The target is a DUF4276 family protein from Eubacteriales.

Target sequence: MAIQMIFCVETNKKADTDSIYLMDAIRHLYIINNQVKISKVYMGSKSKYKSKSVLKEISEKTKAFTFGETKVVYCIDTDEFEKNKKHEKELDDIRQFCEEHGYELLWFCHDVEEVFLGKTISDAQKVQEAEAFRRKRKIEEIQVEMLSSSVKRAHTSNLVQILDKYLLRT

Starting minibinder sequence: MRVRFDSAEDRERFERMLFAAAMAEGVSIGILEDDGDDARTIDLHGPEARELFDRVYREFLASR

Predicted structure:
Amino acid sequence: MAIQMIFCVETNKKADTDSIYLMDAIRHLYIINNQVKISKVYMGSKSKYKSKSVLKEISEKTKAFTFGETKVVYCIDTDEFEKNKKHEKELDDIRQFCEEHGYELLWFCHDVEEVFLGKTISDAQKVQEAEAFRRKRKIEEIQVEMLSSSVKRAHTSNLVQILDKYLLRT
Amino acid sequence: MRVRFDSAEDRERFERMLFAAAMAEGVSIGILEDDGDDARTIDLHGPEARELFDRVYREFLASR
Repeated sequence: MAIQMIFCVETNKKADTDSIYLMDAIRHLYIINNQVKISKVYMGSKSKYKSKSVLKEISEKTKAFTFGETKVVYCIDTDEFEKNKKHEKELDDIRQFCEEHGYELLWFCHDVEEVFLGKTISDAQKVQEAEAFRRKRKIEEIQVEMLSSSVKRAHTSNLVQILDKYLLRT
Repeated sequence: MRVRFDSAEDRERFERMLFAAAMAEGVSIGILEDDGDDARTIDLHGPEARELFDRVYREFLASR
């Protein structure tokens, strides 16, 4: 039985920095050549998580994959939810939406760069830093426990908690 | 390995043929959706992927 995993990311195709970190982590930690298809859906922003176009892309990719189950994983920055009630509410709405649809919620606290680089960077630096991260193979230096958190704590993600359900560790 | 097709429809049809053959033969493969807007590319992974690709691709060309 094969599996398709659809990762819904906040970025868009023109500046897809989130996918660089995510895909490097997946290739580093998991066996991906055992009847697996990895697919992406670009939301463009977290607020578009249930937009008509995002849901249509998920449906189309799911129907096209006839060799097994499709698992949908939403990849969401938490932002400063501790200090902002609007961010906290939005995050909770997305969590409830994922629960209702049987989708997984993979979060980065407080954003993907903070998790993988260990520091906050400006928007202007995001493309350059992501490209350097891949080029220098910085994923090989990652502390896996930072990706294995069940609690939203700064510099951590639940990536491993989610992906261990579906993929085999290397 | 990265392979480019003439159209997204050709890539999708080939991909279906490839997964079907891999499942039937017990060959381990993985496909990562490629970067950007070019839906004509397969990024294929696996220790036997090249050999399987060659066999399926010949069948794909014959069926066009």

All structures and binding effects here are computed predictions, not measurements.

## Aspartate at 28

Is there any binding benefit from S28D?

None: it is predicted to be a serious liability, so the starting design remains the parent, the best design so far. The binder's loop residue Ser28 only grazes target Asn33, Asn34 and Gln35. Asp28 rests against Asn33, but neighboring binder Ile29 loses its backbone hydrogen bonds to Asn33 and Gln35, suggesting that aspartate disturbs the pairing between the chains.

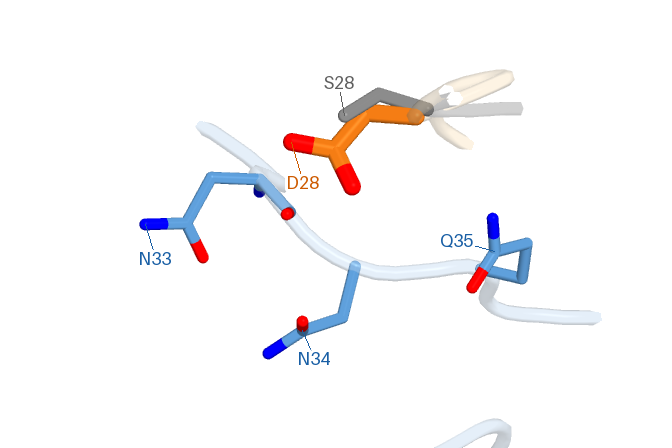
S28D near target Asn33, Asn34 and Gln35, with the old side chain gray, the new one orange and target residues blue. The close-ups each come from a single predicted structure, whose polar contacts are dashed; a bond that most other predictions lack is treated as absent in the text.

## Charges at 15 and 33

Is E15K/E33Q bad news for binding?

Yes, predicted binding suffers badly. In the parent, binder Glu15 on the first helix forms a salt bridge with target Lys37, and Glu33 on the second strand forms one with target Lys61. The variant has no reliable modelled pose. Reversing one charge and removing the other probably spoils the match with these lysines, though neither mutation can be blamed alone.

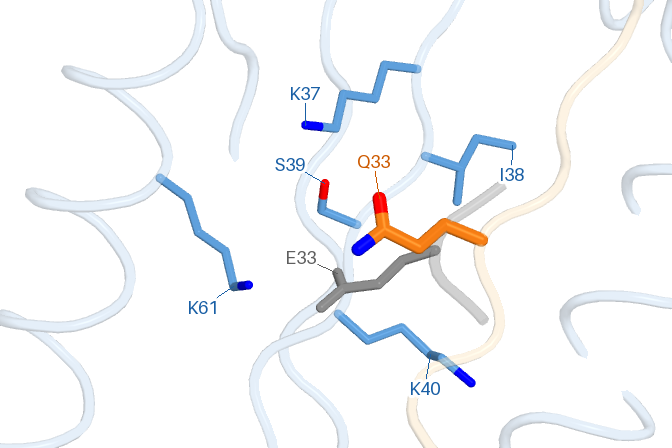
E33Q beside target Lys37, Ile38, Ser39, Lys40 and Lys61.

## Positions 23 and 31

Would an M23E/I31L variant bind better or worse than the parent?

Worse; predicted binding drops. The binder's helical Met23 lies against target Met1 and Gln35, whereas Glu23 only brushes target Phe67. Binder Leu31 keeps the backbone bonds of Ile31 to target Val36 and Ile38 and adds contact with Lys37. A charge in greasy surroundings is a plausible cost, but the two mutations are not separated.

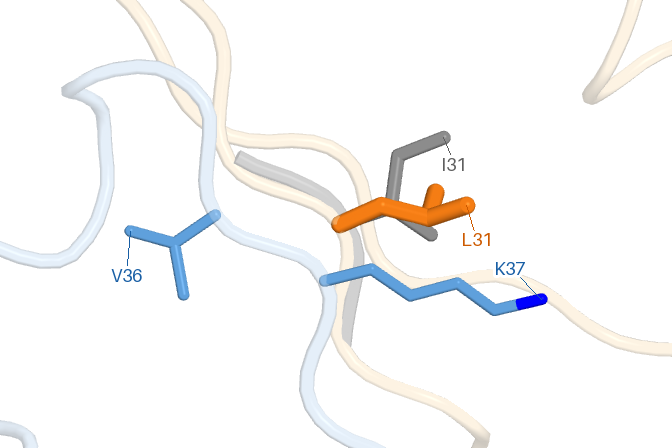
I31L with target Val36 and Lys37.

## Glycine at 29

After I29G, does the binder hold the target more or less avidly?

Far less avidly, the prediction suggests, and no dependable pose emerges. Binder Ile29, on the second strand, makes backbone hydrogen bonds with target Asn33, Gln35 and Val36. Glycine could make those too, but its flexibility may unsettle a strand that branched isoleucine helps keep extended.

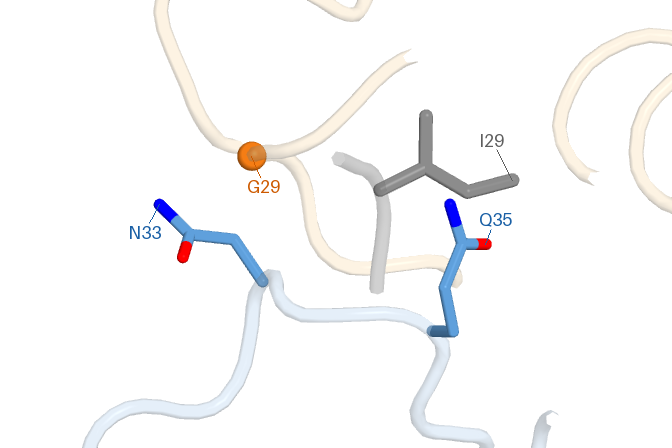
I29G laid onto the parent's pose, near target Asn33 and Gln35.

## Glutamate at 34

Does D34E raise, lower or preserve binding?

It raises predicted binding, and this variant becomes the parent. On the binder's second strand, Asp34 scarcely reaches target Lys40, while Glu34 forms a salt bridge with target Arg27. The extra methylene seems to bring the charge within reach of the arginine, although other contacts shift too.

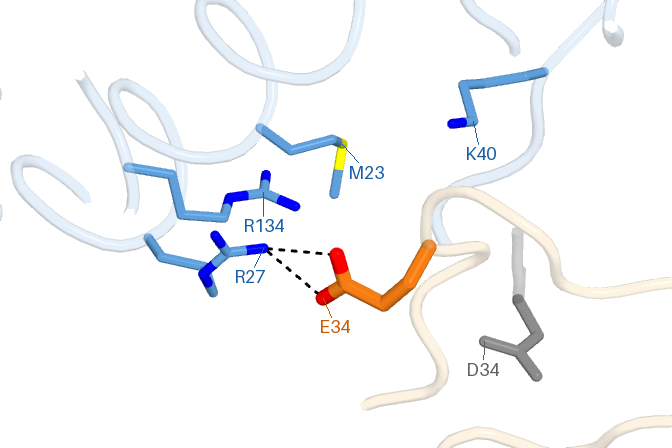
D34E among target Met23, Arg27, Lys40 and Arg134.

## Phenylalanine at 27

Is V27F expected to enhance or reduce affinity?

It is expected to reduce it sharply. The binder's loop residue 27 keeps its backbone hydrogen bond to target Gln35, and the ring finds no new partner. Farther away, binder Leu32 loses contact with target Ile32. The bulk may strain the loop, but the contacts do not explain so large a drop.

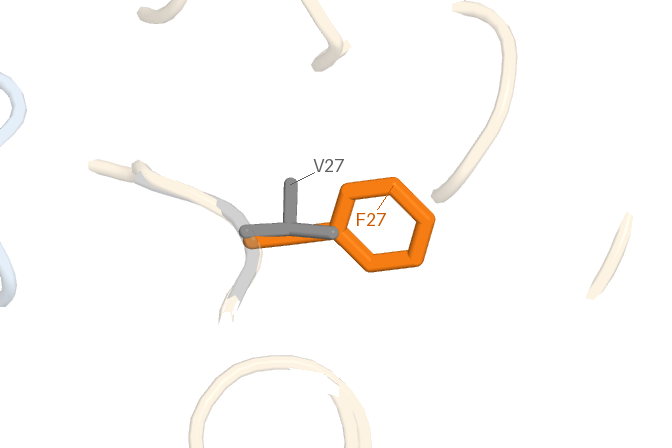
V27F, with no target residue close enough to be drawn.

## Methionine at 19

Does F19M bring any binding benefit?

Yes, a predicted benefit, and it is carried forward. From the binder's first helix, Phe19 touches target Ala2, Gln35, Lys37, Phe65 and Phe67; Met19 keeps only Phe67. The contacts alone do not account for the gain. Perhaps a flexible hydrophobic chain fits this patch more comfortably than a rigid ring.

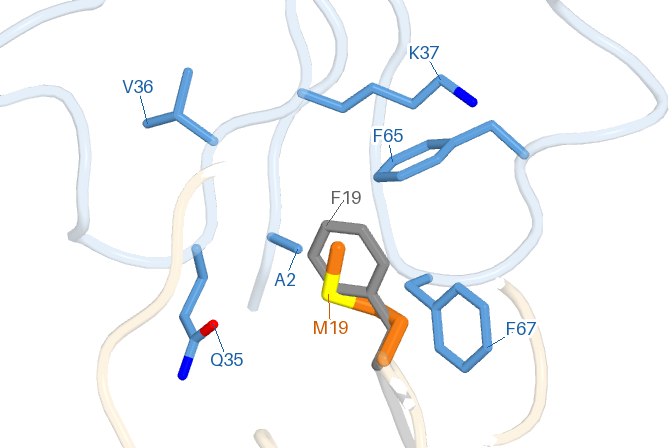
F19M facing target Ala2, Gln35, Val36, Lys37, Phe65 and Phe67.

## Glutamate at 43

Is D43E bad news for binding?

Yes, binding is predicted to suffer. Asp43, on the binder's third strand, has no steady partner in this parent, and Glu43 gains a salt bridge to target Arg27. Meanwhile, binder Glu33 and Asp37 lose hydrogen bonds to target Lys40 and Lys13, respectively. Since binder Glu34 already pairs with Arg27, the new bridge may add too little to offset those losses.

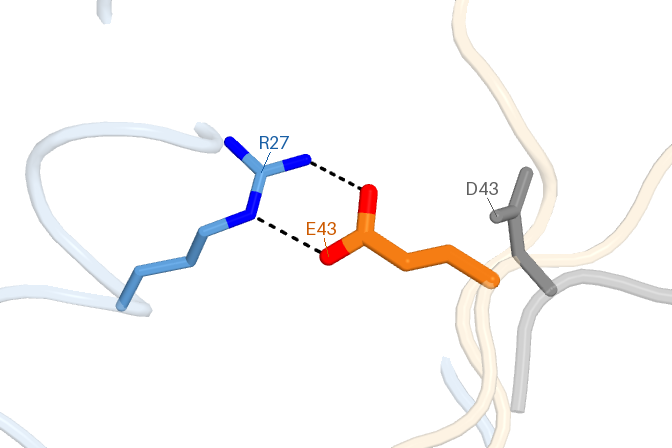
D43E with target Arg27.

## Aspartate at 28 in the current parent

With Glu34 and Met19 in the binder, would an S28D variant bind better or worse?

Much worse, by prediction. Asp28 again settles against target Asn33, which serine only skims. The binder's Val27 and Ile29 form backbone bonds to target Asn34 while losing those to Gln35 and Asn33, respectively. In both backgrounds, aspartate appears to pull this segment out of its preferred alignment.

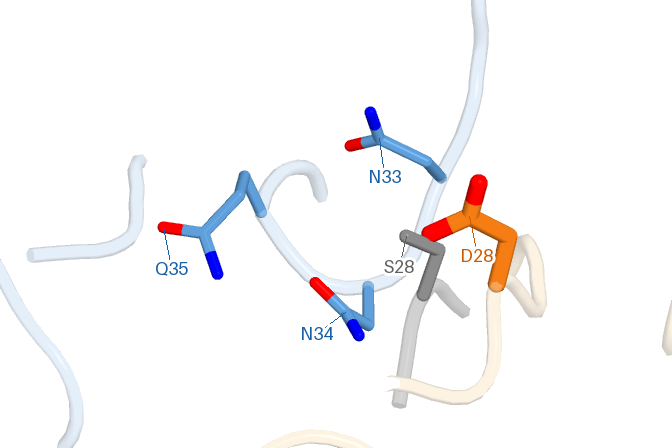
S28D beside target Asn33, Asn34 and Gln35.

## Positions 28 and 40

After S28H/R40P, is the target bound more or less avidly?

More avidly, the model indicates, and both mutations join the parent. Where binder Ser28 makes only glancing contact, His28 lies against target Asn34 and hydrogen-bonds to it. Binder loop position 40 has no lasting target contact as arginine or proline. Histidine may suit the asparagine's polar amide, and proline may stiffen its loop, but the credit cannot be divided.

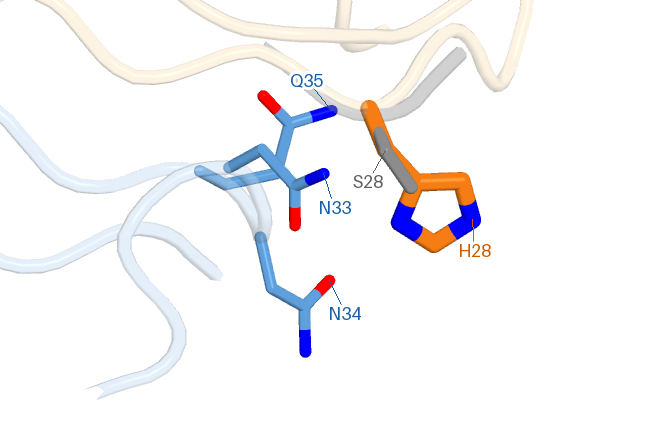
S28H next to target Asn33, Asn34 and Gln35.

## Lysine at 53

Does F53K raise, lower or preserve binding?

It roughly preserves predicted binding, and the parent stays. Position 53, on the binder's second helix, makes no sustained target contact with either side chain, which probably explains why such a large chemical change matters so little.

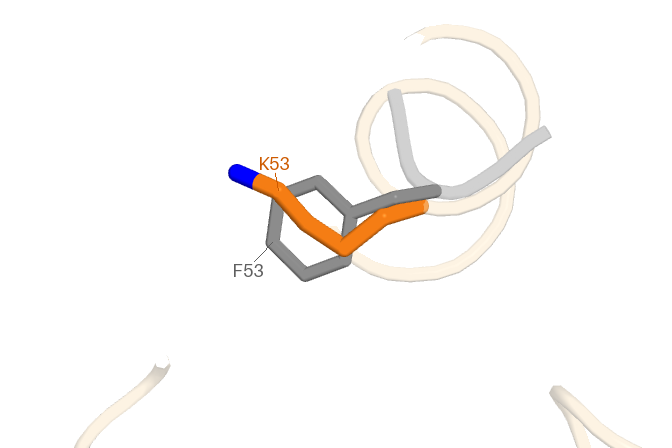
F53K, with no target residue near enough to be shown.

## Lysine at 30

Is G30K expected to enhance or reduce affinity?

A large reduction is expected. Gly30, on the binder's second strand, sits lightly against target Ile32, Asn33 and Val36. Lys30 presses on Ile32 and Val36 and hydrogen-bonds to the backbone of target Tyr30, while binder His28 loses its hydrogen bond to Asn34. Placing a charge among hydrophobic side chains likely costs more than the new contacts return.

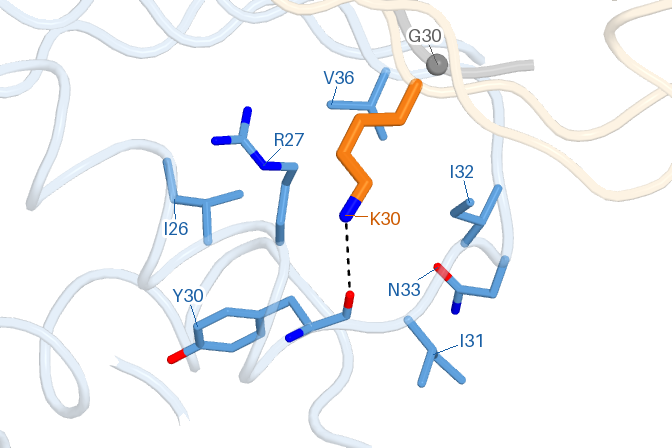
G30K among target Ile26, Arg27, Tyr30, Ile31, Ile32, Asn33 and Val36.

## Aspartate at 19

Is there any binding benefit from M19D?

None; it is a major predicted liability, with no trustworthy pose. In this parent, binder Met19 rests on target Gln35 and Phe67. A short, charged aspartate probably cannot replace the hydrophobic packing that methionine or phenylalanine provides here.

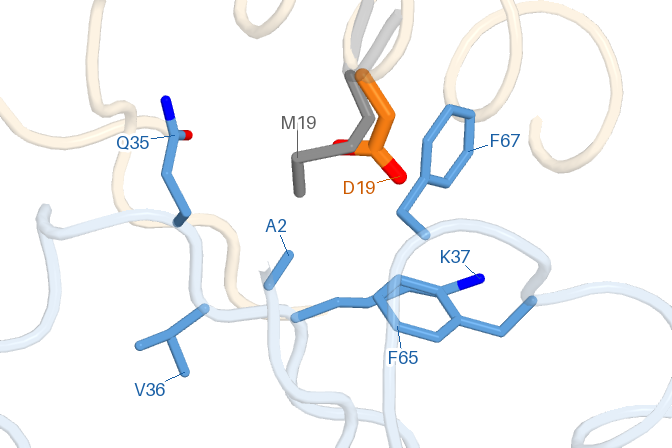
M19D laid onto the parent's pose, near target Ala2, Gln35, Val36, Lys37, Phe65 and Phe67.

## Positions 30 and 31

Is G30M/I31F bad news for binding?

No, the predicted news is neutral, and neither mutation is kept. Unlike glycine, binder Met30 nestles against target Ile26, Ile32, Val36 and Ile38. Binder Phe31 retains the isoleucine's backbone bonds and its contact with target Lys37. His28 loses its hydrogen bond here too, so that loss alone is unlikely to explain the G30K result. The pocket seems to tolerate an uncharged chain, though the two mutations could offset each other.

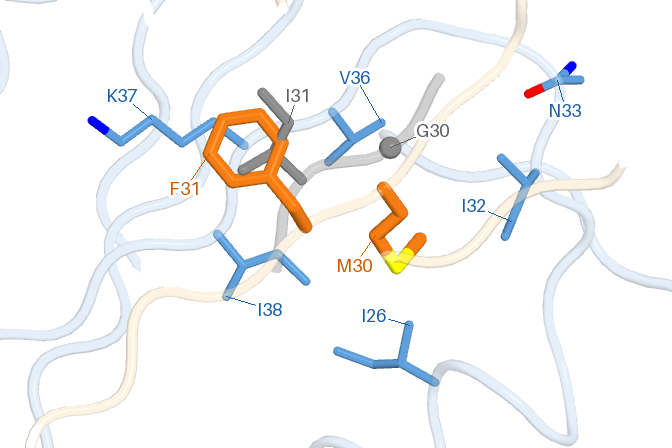
G30M/I31F with target Ile26, Ile32, Asn33, Val36, Lys37 and Ile38.

## Tryptophan at 23

Would an M23W variant bind better or worse than the parent?

Worse; computed binding falls. Binder Met23 now touches both target Met1 and Phe67, but Trp23 keeps only Met1, and binder Ile29 loses a hydrogen bond to target Gln35. The rigid indole may be too bulky, suggesting that shape matters here as well as hydrophobicity.

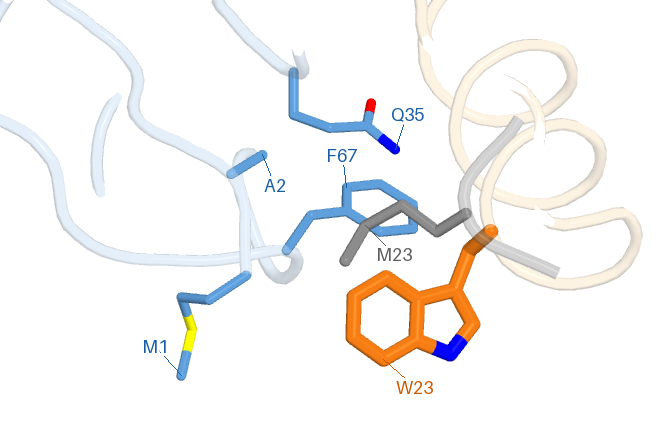
M23W near target Met1, Ala2, Gln35 and Phe67.

## Aspartate at 34

After E34D, does the binder hold on more or less avidly?

Apparently neither; predicted binding looks unchanged, and Glu34 stays. Binder Asp34 gives up the salt bridge to target Arg27 and only grazes Lys40. The earlier advantage of glutamate therefore seems to depend on context, perhaps because binder Asp43 also pairs with Arg27 in this parent.

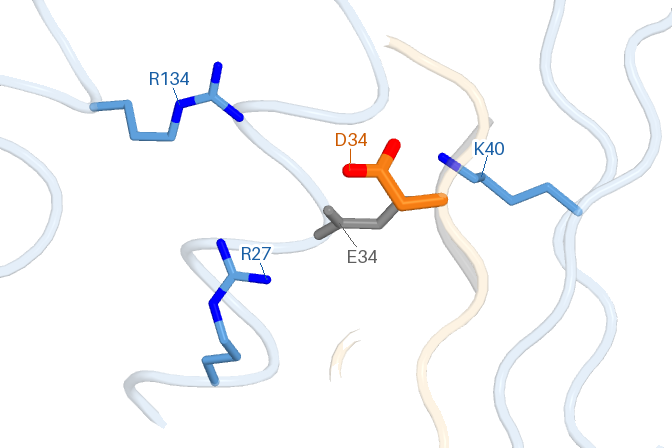
E34D with target Arg27, Lys40 and Arg134.

## Phenylalanine at 12

Does E12F raise, lower or preserve binding?

Predicted binding is about preserved, so the mutation is not adopted. Glu12 and Phe12 both lean from the binder's first helix onto target Ala64. That small side chain presumably offers too little surface to reward an aromatic ring.

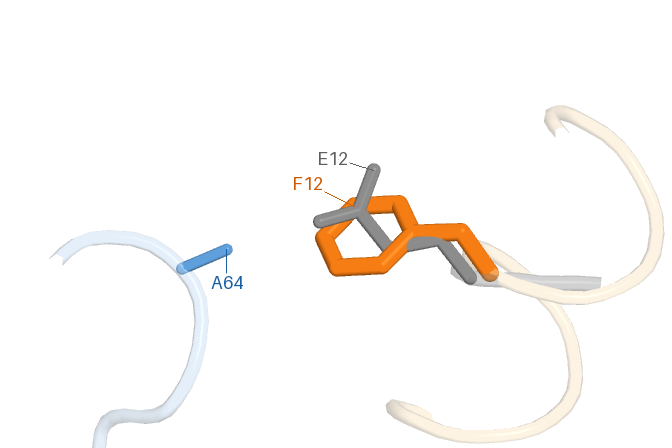
E12F beside target Ala64.

## What the target wants

The best design carries F19M, S28H, D34E and R40P. It has a confidently modelled interface and is predicted to bind far better than the start.

Final sequence: MRVRFDSAEDRERFERMLMAAAMAEGVHIGILEEDGDDAPTIDLHGPEARELFDRVYREFLASR

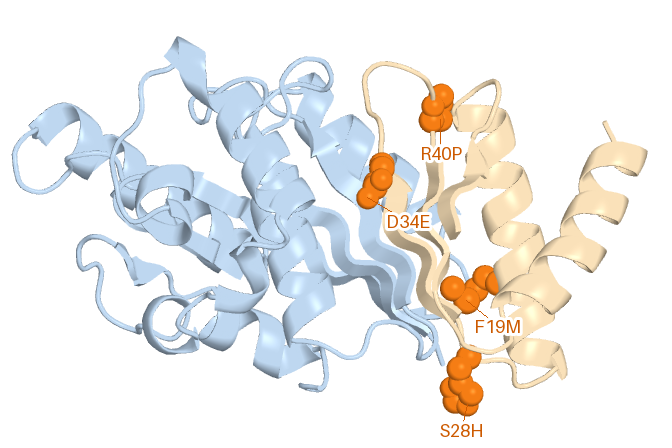
The whole final complex, with the target pale blue, the binder pale orange and side chains that differ from the start as orange spheres.

The predictions favor a binder strand that pairs backbone to backbone, through Ile29, Ile31 and Glu33, with the target stretch from Asn33 to Ile38. Beside it, binder Leu32 covers target Met23, Arg27, Ile32 and Ile38. The loop leading into the strand does best with Val27 and with His28, the latter tested only alongside Pro40.

On the binder's first helix, they favor flexible hydrophobic methionines at 19 and 23, which join Ala20 against target Phe67. Acidic binder residues meet the target's positive charges: Glu15 with Lys37, Glu33 with Lys37 and Lys61, and Glu34 and Asp43 with Arg27. Binder positions 12 and 53 tolerate the changes tried, and 34 accepts either acid in the final background.

The predictions disfavor aspartate at binder positions 19 and 28, glycine at 29, lysine at 30, phenylalanine at 27, tryptophan at 23 and glutamate at 43, as well as the pairs E15K/E33Q and M23E/I31L. Overall, they favor intact strand pairing and well-fitted side chains over simply adding contacts.